# Fitting a minibinder to a hydrophobic strip and a cluster of arginines

This site poses two chemical problems at once. A helix presents a strip of hydrophobic side chains, while nearby helices and loops carry arginines, whose charges are costly to shield from water without a partner. The target is a DUF4145 domain-containing protein from an Acidobacteriota bacterium, and the binder is a 64-residue minibinder that meets it with two helices.

Target sequence: MRSAAGHAVEGAAPAQIVQRLLDVLEQAVASLSRMKDGQAVSAPSETAPPRRFDFVHNSELRPVVEQAYADSRRALEQGDYDLALRTSCGILEAIVTDALEHRGLSALAASGAPAGKIADWSFETRLTVAERAGLIRGVCARLPLVARRYRDHGEHAAEVIVSERDARRAGQVLHVVMRDLNPGR

Starting binder: SPPRPGETPGEREAREDFNEDMRFFIFDLQEQLEEIRKEAGSSPIIDDLFAVGERIIAVARSYL

Modelled complex:
């Protein structure tokens, strides 16, 4: 009969939990501090702040994404997580596509841009190329799989389950990208 | 969210964006703490650290 006393690693689990908690809490305090500091520093000198999508180069797209943004927030508040996710991903694709089109295919060649028009690229390809080009960061690792494949949901919508967590994560990624694409704020 | 007295449209937009960022922060912190809770045992120091997490959430909520 073998003894459980040979499992020296068993005693490390509480220390690992404490370390994980400390890491999470330190990151949370730093994030909260940055949000408060950003609130104090971001005030415009004497004019109204720019509109949320003024960084979008295609001016005809701006009112469309403004309305979609309002719709996505309402959907999230109402618990319509499928609509919230699809709308957030649609905005995300639209603004990333606008940024890629503005950069231009020749400038994107070093970032692994495939041949052909950006309009023909998959959503994941647009995100990957934009991230490698430095237009956005941290998106591919953070966007849930159901969001990366949102365009595949259309004909199979009844078979796709979108959780609250997935919808909120997609919204969070959208907000981060909106800040990345607006260097002037 | 309704405009506040004397608030410009730009100030309202900035406040709404801050509030949305804060709501995502709260959500993300709650998710991370819940994930750790599933694997955590109970001890005085672990319980105290979770309580610190709840205080951070309460502070964040006070900004909304």
């Amino acid at each position: 009969m073998r003894s459980a006393a040979g499992h020296a690693v068993e005693g490390a689990a509480p220390a690992q939990i404490v370390q994980r908690l400390l890491d999470v809490l330190e990151q949370a305090v730093a994030s909260l501090s940055r949000m408060k500091d950003g609130q104090a520093v971001s005030a415009p000198s004497e004019t109204a702040p720019p509109r949320r999508f003024d960084f979008v180069h295609n001016s005809e797209l701006r009112p469309v994404v403004e309305q979609a943004y309002a719709d996505s927030r309402r959907a999230l508040e109402q618990g319509d997580y499928d609509l919230a996710l699809r709308t957030s991903c649609g905005i995300l694709e639209a603004i990333v596509t606008d940024a890629l089109e503005h950069r231009g295919l020749s400038a994107l060649a070093a970032s692994g841009a495939p041949a052909g028009k950006i309009a023909d690229w998959s959503f994941e390809t647009r995100l990957t190329v934009a991230e490698r080009a430095g237009l956005i960061r941290g998106v591919c690792a953070r966007l849930p799989l159901v969001a990366r494949r949102y365009r595949d949901h259309g004909e199979h919508a009844a078979e796709v389950i979108v959780s609250e967590r997935d919808a909120r994560r997609a919204g969070q990624v959208l907000h981060v990208v909106m800040r990345d694409l607006n260097p002037g704020r | 969210s309704p405009p506040r007295p004397g608030e410009t449209p730009g100030e309202r937009e900035a406040r709404e964006d801050f509030n949305e960022d804060m709501r995502f922060f709260i959500f993300d912190l709650q998710e991370q703490l819940e994930e750790i809770r599933k694997e955590a045992g109970s001890s005085p120091i672990i319980d105290d650290l979770f309580a610190v997490g709840e205080r951070i959430i309460a502070v964040a909520r006070s900004y909304l």

All structures and outcomes here are computed predictions, and no binding was measured. Each mutant is built on the best design so far, the incumbent, and compared with it. Swaps are always in the binder.

## Glutamate in place of Asp17

Q: What does a longer acid do at this position in helix 1?

A: Computed binding stays about level. Either acid forms a salt bridge with target Arg52, whose flexible side chain probably accommodates both lengths. Asp17 stays.

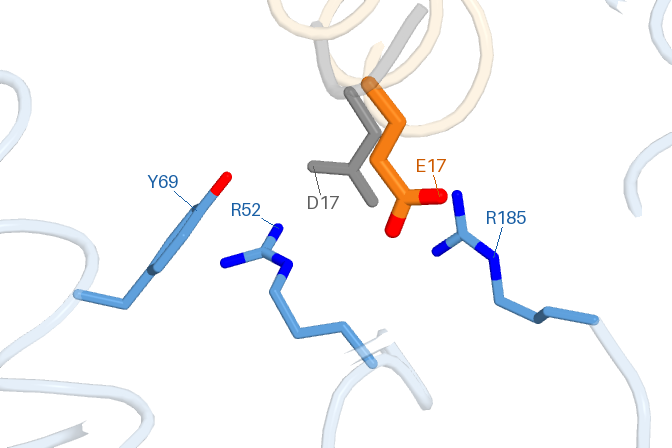
Glutamate in place of Asp17 beside target Arg52, Tyr69 and Arg185, with the old side chain gray, the new one orange and target residues blue. Throughout, dashed lines are the polar contacts of just the one model drawn; the discussion ignores those that don't recur across predictions.

## Tyrosine in place of Phe18, valine in place of Met22 and Ala60, glutamate in place of Tyr63

Q: How does this set of swaps across both helices fare?

A: The calculation has no real preference, and the incumbent stands. Tyr18 keeps the ring's contacts with target Met35 and Gln39 and hydrogen-bonds to Lys36. Glu63 trades packing against target Leu32 and Lys36 for a salt bridge to that lysine. Val22 no longer reaches target Leu32, but Val60 settles against it, so the changes may offset one another.

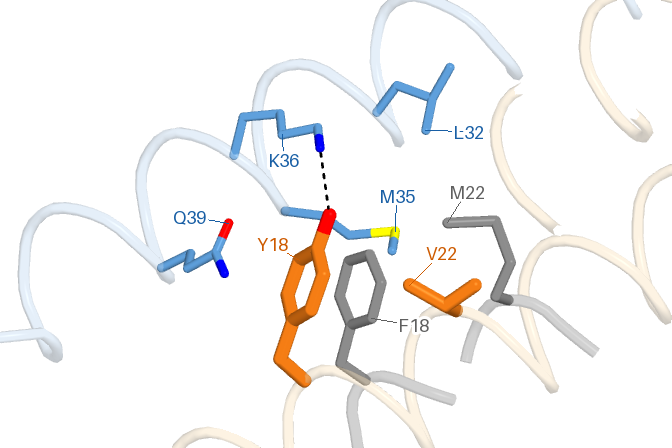
Tyrosine in place of Phe18 and valine in place of Met22, with target Leu32, Met35, Lys36 and Gln39.

## Phenylalanine in place of Leu29

Q: What happens when helix 1 offers the hydrophobic strip another ring?

A: Predicted binding is essentially unchanged. Leu29 touches target Ala28, and phenylalanine also reaches Val24 and Leu25 on that helix. The wider contact brings no evident advantage, so Leu29 is kept.

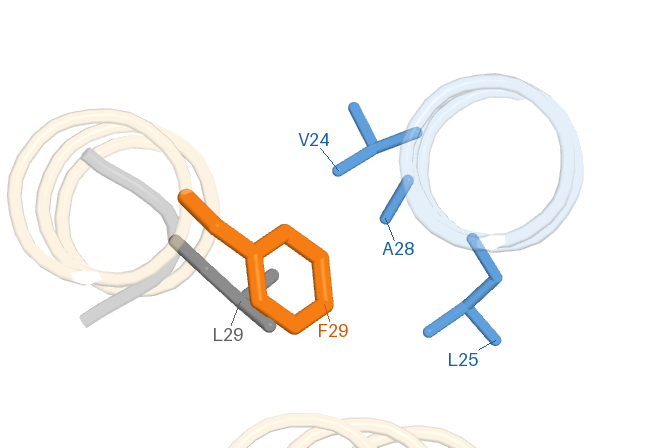
Phenylalanine in place of Leu29, with target Val24, Leu25 and Ala28.

## Alanine in place of Gly10

Q: Does an added methyl group early in helix 1 matter?

A: The swap is neutral in the calculation and is not kept. Gly10 only grazes target Pro49, and alanine finds no lasting partner. Its greater tendency to form a helix makes no apparent difference.

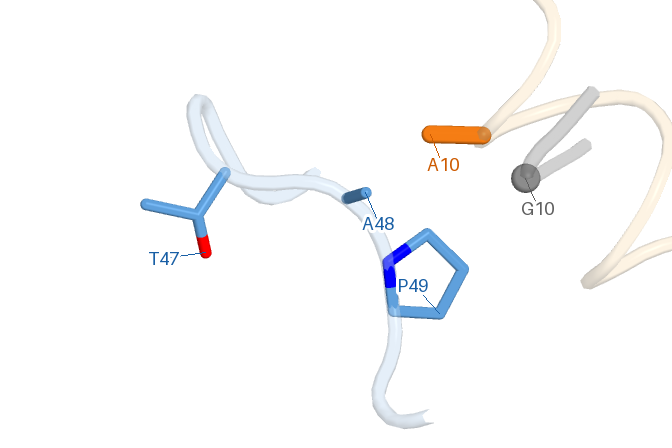
Alanine in place of Gly10, near target Thr47, Ala48 and Pro49.

## Glutamate in place of Pro9

Q: What does an acid do at the start of helix 1?

A: It brings a predicted gain, and this mutant becomes the incumbent. Pro9 has no stable contact, whereas Glu9 lies against target Arg51. Binder Glu13 also gains a salt bridge to that arginine. Negative charge plausibly suits this basic loop, and some of the benefit may come through Glu13.

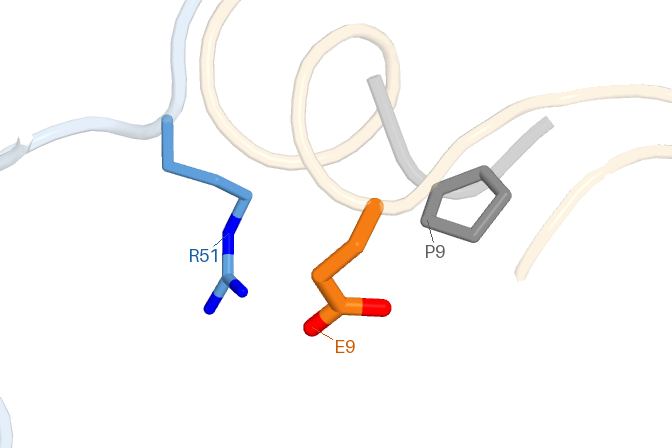
Glutamate in place of Pro9, with target Arg51.

## Tryptophan in place of Gly10 and Glu13, phenylalanine in place of Ala40, lysine in place of Gly53

Q: How does the interface respond to these larger side chains?

A: Computed binding goes down sharply. Glu13 forms salt bridges with target Arg51 and Arg185 and hydrogen bonds with Arg52, all of which Trp13 loses. Trp10 rests on target Pro49, Phe40 meets target Ile17 as alanine does, and Lys53 merely brushes target Leu25. Losing the acid is a likely cause, though this mutant does not isolate it.

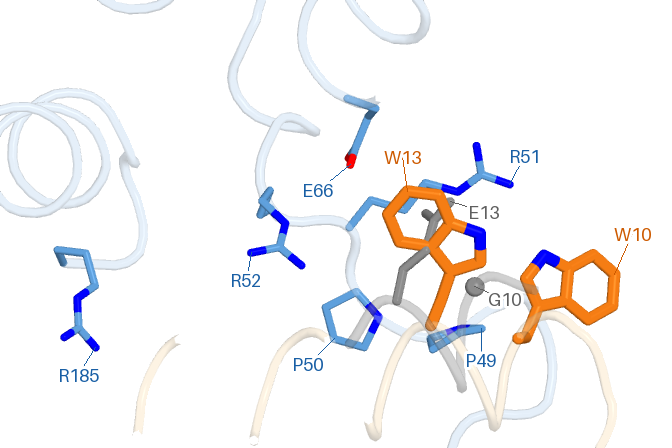
Tryptophan in place of Glu13 and Gly10, with target Pro49, Arg51, Arg52 and Arg185.

## Glutamate in place of Phe27

Q: What if an acid replaces a helix 1 ring that lies among arginines?

A: The swap is predicted to weaken binding. Phe27 lies against target Glu164, Arg165 and Arg168, while glutamate only skims target Arg169 and Gln172. Binder Glu9 and Glu13 also lose hold of target Arg51, although salt bridges form elsewhere. Charged side chains have hydrocarbon stems, and a ring probably covers these better.

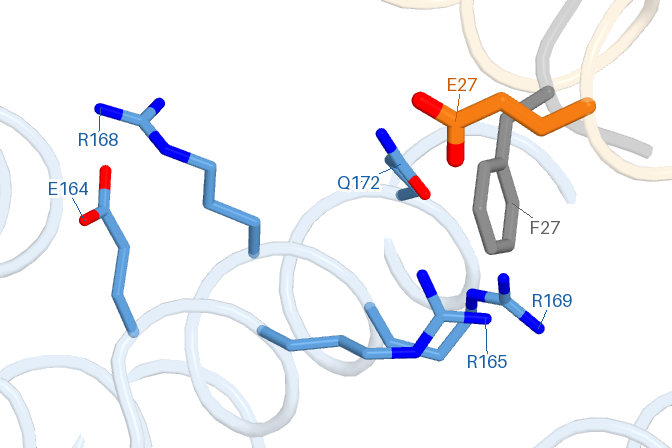
Glutamate in place of Phe27, with target Glu164, Arg165, Arg168, Arg169 and Gln172.

## Phenylalanine in place of Gln32

Q: How does a ring compare with an amide beside the hydrophobic strip?

A: It is disfavored by the calculation. Both side chains touch target Val24, so the ring finds no new partner, and farther along helix 1, binder Glu16 loses its salt bridge to target Arg52. The local contacts do not explain the result.

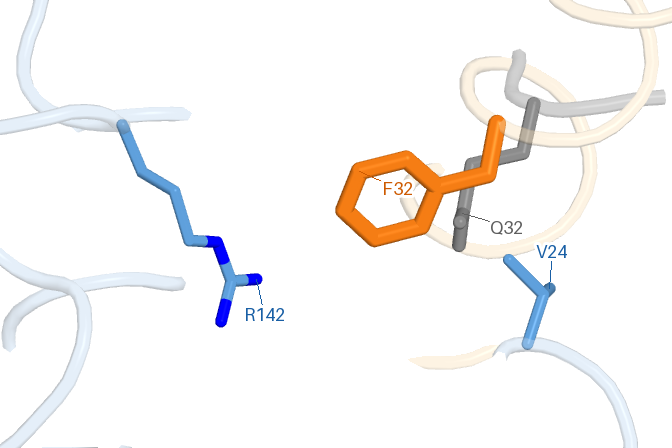
Phenylalanine in place of Gln32, with target Val24 and Arg142.

## Valine in place of Glu11, glutamine in place of Glu16, phenylalanine in place of Leu29, tryptophan in place of Ile36

Q: What follows when helix 1 becomes less acidic and more aromatic?

A: The result is a predicted loss. Gln16 lacks the acid's salt bridges to target Arg52 and Arg73, and position 11 moves from target Pro49 to Glu46. Trp36 covers target Ile17, Arg20 and Leu21, just as isoleucine does. Phe29 alone is neutral in the starting design, which points toward the other swaps, perhaps the lost charge at position 16.

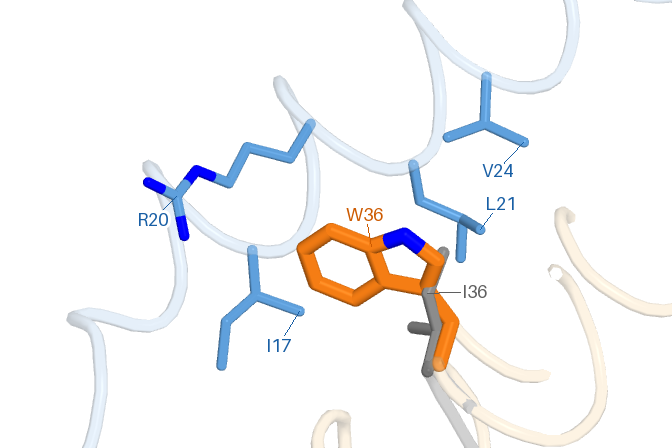
Tryptophan in place of Ile36, with target Ile17, Arg20, Leu21 and Val24 and the old binder laid onto the new pose.

## Tryptophan in place of Asp17 and Met22, leucine in place of Asp21, valine in place of Asp28

Q: What does a more hydrophobic middle do for helix 1?

A: Computed binding goes down, and the binder shifts position. In the incumbent, Asp17 pairs with target Arg52 and Arg185, Asp21 with target Arg179, and Asp28 with target Arg169. Their replacements cannot form salt bridges and end up facing other residues, while Trp22 remains by target Leu32 and Met35. Together, the aspartates probably hold the helix in register.

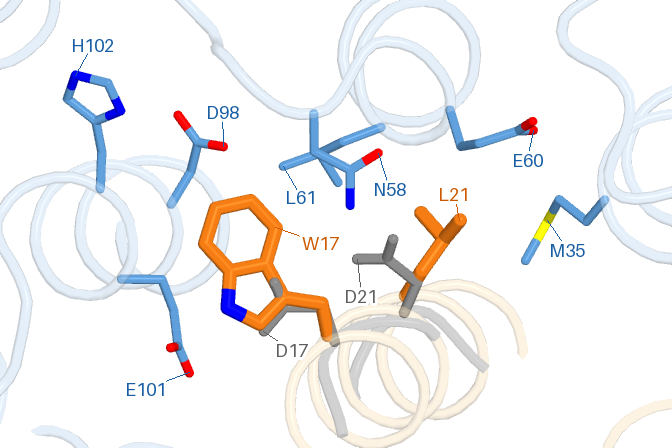
Tryptophan in place of Asp17 and leucine in place of Asp21, with target Met35, Asn58, Glu60, Leu61, Glu101 and His102 and the old binder laid onto the new pose.

## Glutamine in place of Glu20, leucine in place of Phe27 and Gln32, phenylalanine in place of Val52

Q: How do these changes in charge and size add up?

A: They probably amount to a predicted loss, so the incumbent stays. Gln20 keeps target His175 but lets go of Arg73. Leu27 retains only target Arg168 among the ring's partners, and Leu32 still meets target Val24. On helix 2, Phe52 adds contact with target Val29, which may not make up for the thinner packing on helix 1.

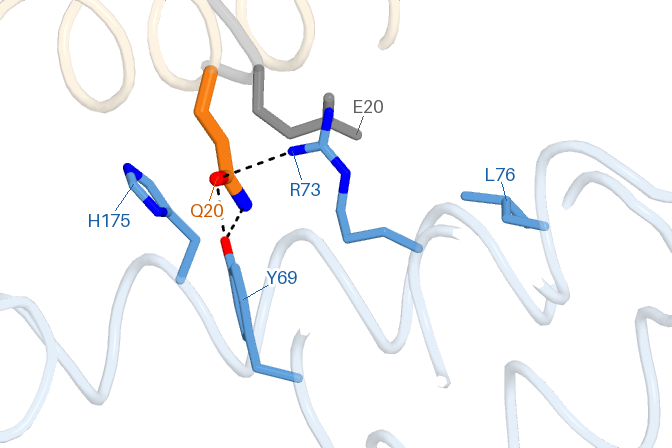
Glutamine in place of Glu20, with target Tyr69, Arg73, Leu76 and His175.

## Glutamate in place of Asp21

Q: Does the length of this acid midway along helix 1 matter?

A: Yes, lengthening it is predicted to weaken binding. Glu21 preserves the salt bridge with target Arg179, but gives up the hydrogen bond and packing with target His175 and touches Met35 instead. Aspartate seems to have the reach that serves both arginine and histidine.

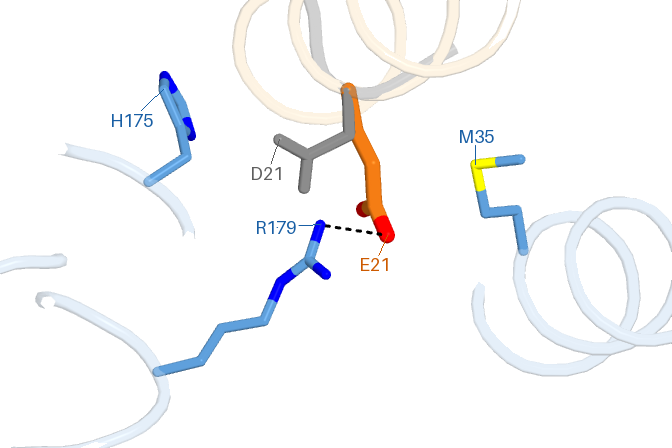
Glutamate in place of Asp21, with target Met35, His175 and Arg179.

## Leucine in place of Glu11

Q: What does a nonpolar side chain do opposite the target's loop?

A: Computed binding goes up, making this the new incumbent. Both residues rest against target Pro49, and binder Glu13 gains a salt bridge to target Arg52. Leucine may suit the nonpolar proline ring, or it may act indirectly by adjusting how helix 1 meets the loop.

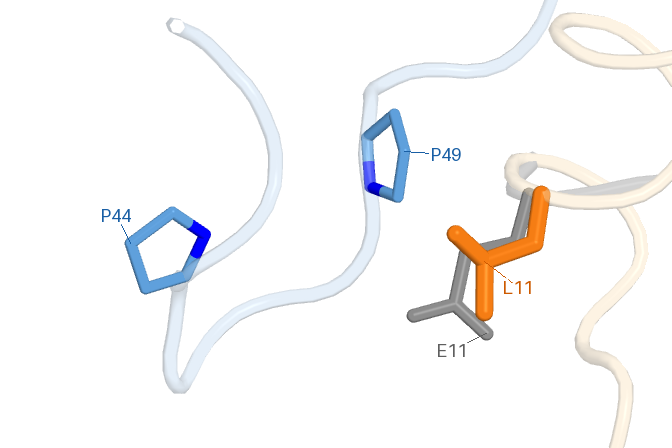
Leucine in place of Glu11, with target Pro44 and Pro49.

## Glycine in place of Glu13

Q: What happens without a side chain at this helix 1 position?

A: There is a large predicted loss. Glu13 makes salt bridges with target Arg51 and Arg52 and hydrogen-bonds to the latter's backbone, whereas glycine holds on to nothing. Binder Thr8, Glu9 and Leu11 lose their loop contacts too. This suggests that Glu13 anchors the region, though glycine may also loosen the helix.

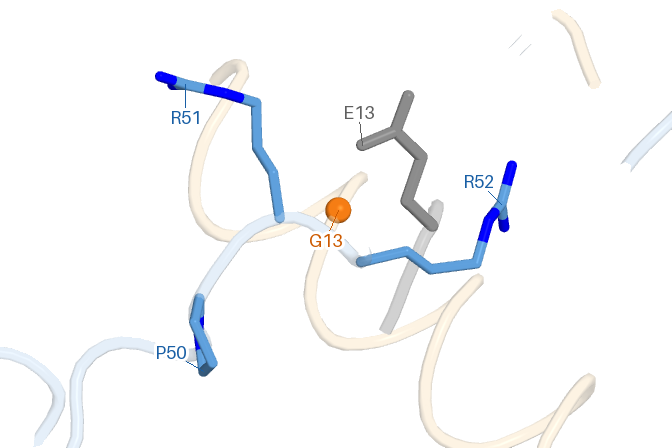
Glycine in place of Glu13, with target Pro50, Arg51 and Arg52.

## Alanine in place of Glu9, arginine in place of Glu13, valine in place of Glu31, isoleucine in place of Leu49

Q: How does a less negative binder with a reshaped helix 2 contact fare?

A: The calculation disfavors it and seats it differently. Ala9 and Arg13 make no lasting contacts, plausibly because the target's Arg51 and Arg52 now face a like charge. Val31 cannot keep the salt bridge to target Arg165. Ile49 holds target Val18, Leu21 and Leu22 but misses Leu25. The individual effects cannot be separated.

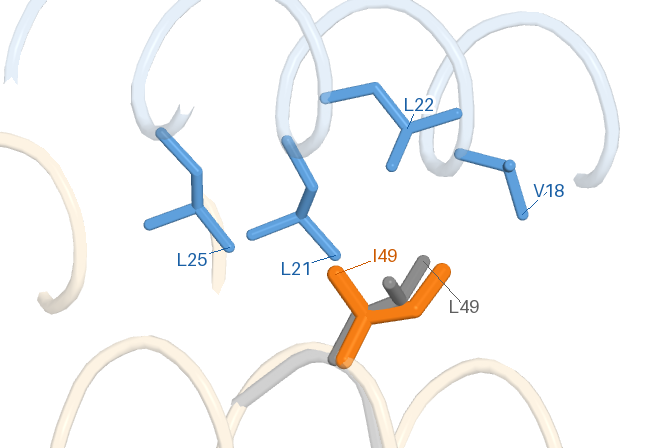
Isoleucine in place of Leu49, with target Val18, Leu21, Leu22 and Leu25 and the old binder laid onto the new pose.

## Glutamate in place of Leu11 and Gln32, tyrosine in place of Phe27, aspartate in place of Tyr63

Q: What comes of adding acids and a ring hydroxyl?

A: The combination is predicted to strengthen binding and becomes the incumbent. Tyr27 keeps the packing against target Glu164, Arg165 and Arg168 and adds a hydrogen bond to the backbone of Arg165. Asp63 exchanges packing for a salt bridge with target Lys36. Glu32 still touches target Val24, and the restored Glu11 touches target Pro49.

The hydrogen bond and extra negative charge may both help, but no swap can be credited alone. A similar bridge from Glu63 appears in an earlier, neutral mutant.

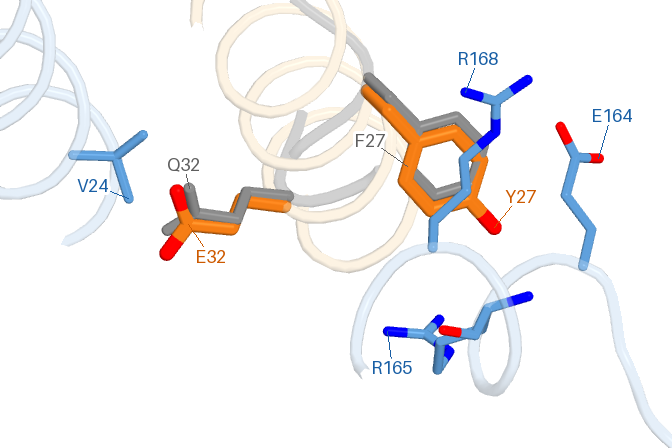
Tyrosine in place of Phe27 and glutamate in place of Gln32, with target Val24, Glu164, Arg165 and Arg168.

## Glutamine in place of Glu9, tyrosine in place of Asp17, glutamate in place of Phe50, leucine in place of Ile56

Q: What if helix 1 carries less charge and helix 2 more?

A: Computed binding goes down steeply, and the complex is too uncertain for new contacts to be read. In the incumbent, Glu9 pairs with target Arg51, and Asp17 engages target Arg52, Arg185 and Tyr69. Phe50 covers target Leu21, and Ile56 covers target Ala28 and Val29. Removing salt bridges while placing a charge against the hydrophobic strip could undermine both regions.

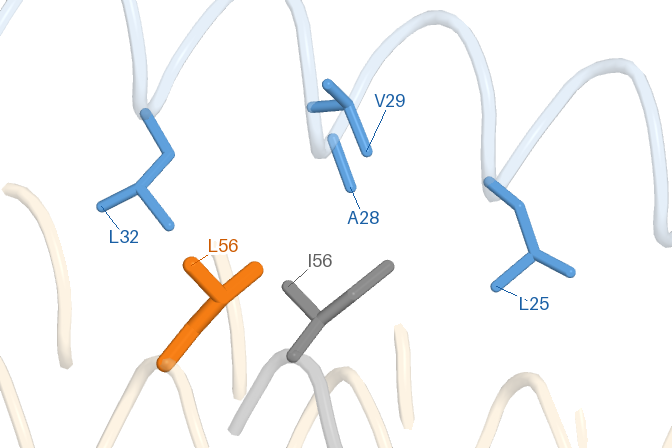
Leucine in place of Ile56, with target Leu25, Ala28, Val29 and Leu32 and the mutant laid onto the earlier design's pose.

## What this target wants from a binder

The best design has glutamate in place of Pro9 and Gln32, tyrosine in place of Phe27 and aspartate in place of Tyr63, with position 11 back at glutamate. It shows a large predicted gain over the start.

Final binder: SPPRPGETEGEREAREDFNEDMRFFIYDLQEELEEIRKEAGSSPIIDDLFAVGERIIAVARSDL

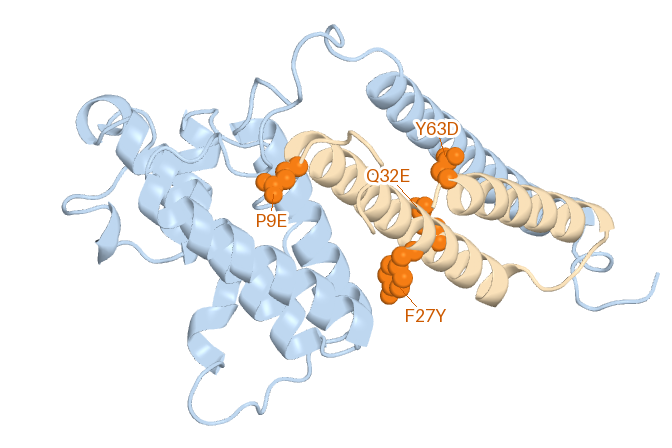
The final complex, with the target pale blue, the binder pale orange and side chains that differ from the start as orange spheres.

The predictions favor an acidic helix 1 facing the target's arginines. Binder Glu13 appears central at the loop bearing target Arg51 and Arg52, supported by binder Glu9 and Glu16. Position 17 accepts either acid in the starting design, whereas position 21 prefers aspartate beside target His175. Binder Asp28, Glu31, Glu39 and Asp63 supply further salt bridges, though none is tested alone.

They also favor a ring at binder position 27, against target Glu164, Arg165 and Arg168. Binder Phe24 lies along the same target helix, while binder Phe18, Met22, Phe25, Leu29, Ile36, Leu49, Phe50, Val52 and Ile56 cover the hydrophobic strip with nonpolar side chains.

The calculation argues against removing or reversing the charge at position 13, replacing the central aspartates together with hydrophobic residues, and putting glutamate at position 27 or phenylalanine at position 32. No mutant that adds bulk along the strip yields a predicted gain, so the predictions favor preserving that packing and matching the charges around it.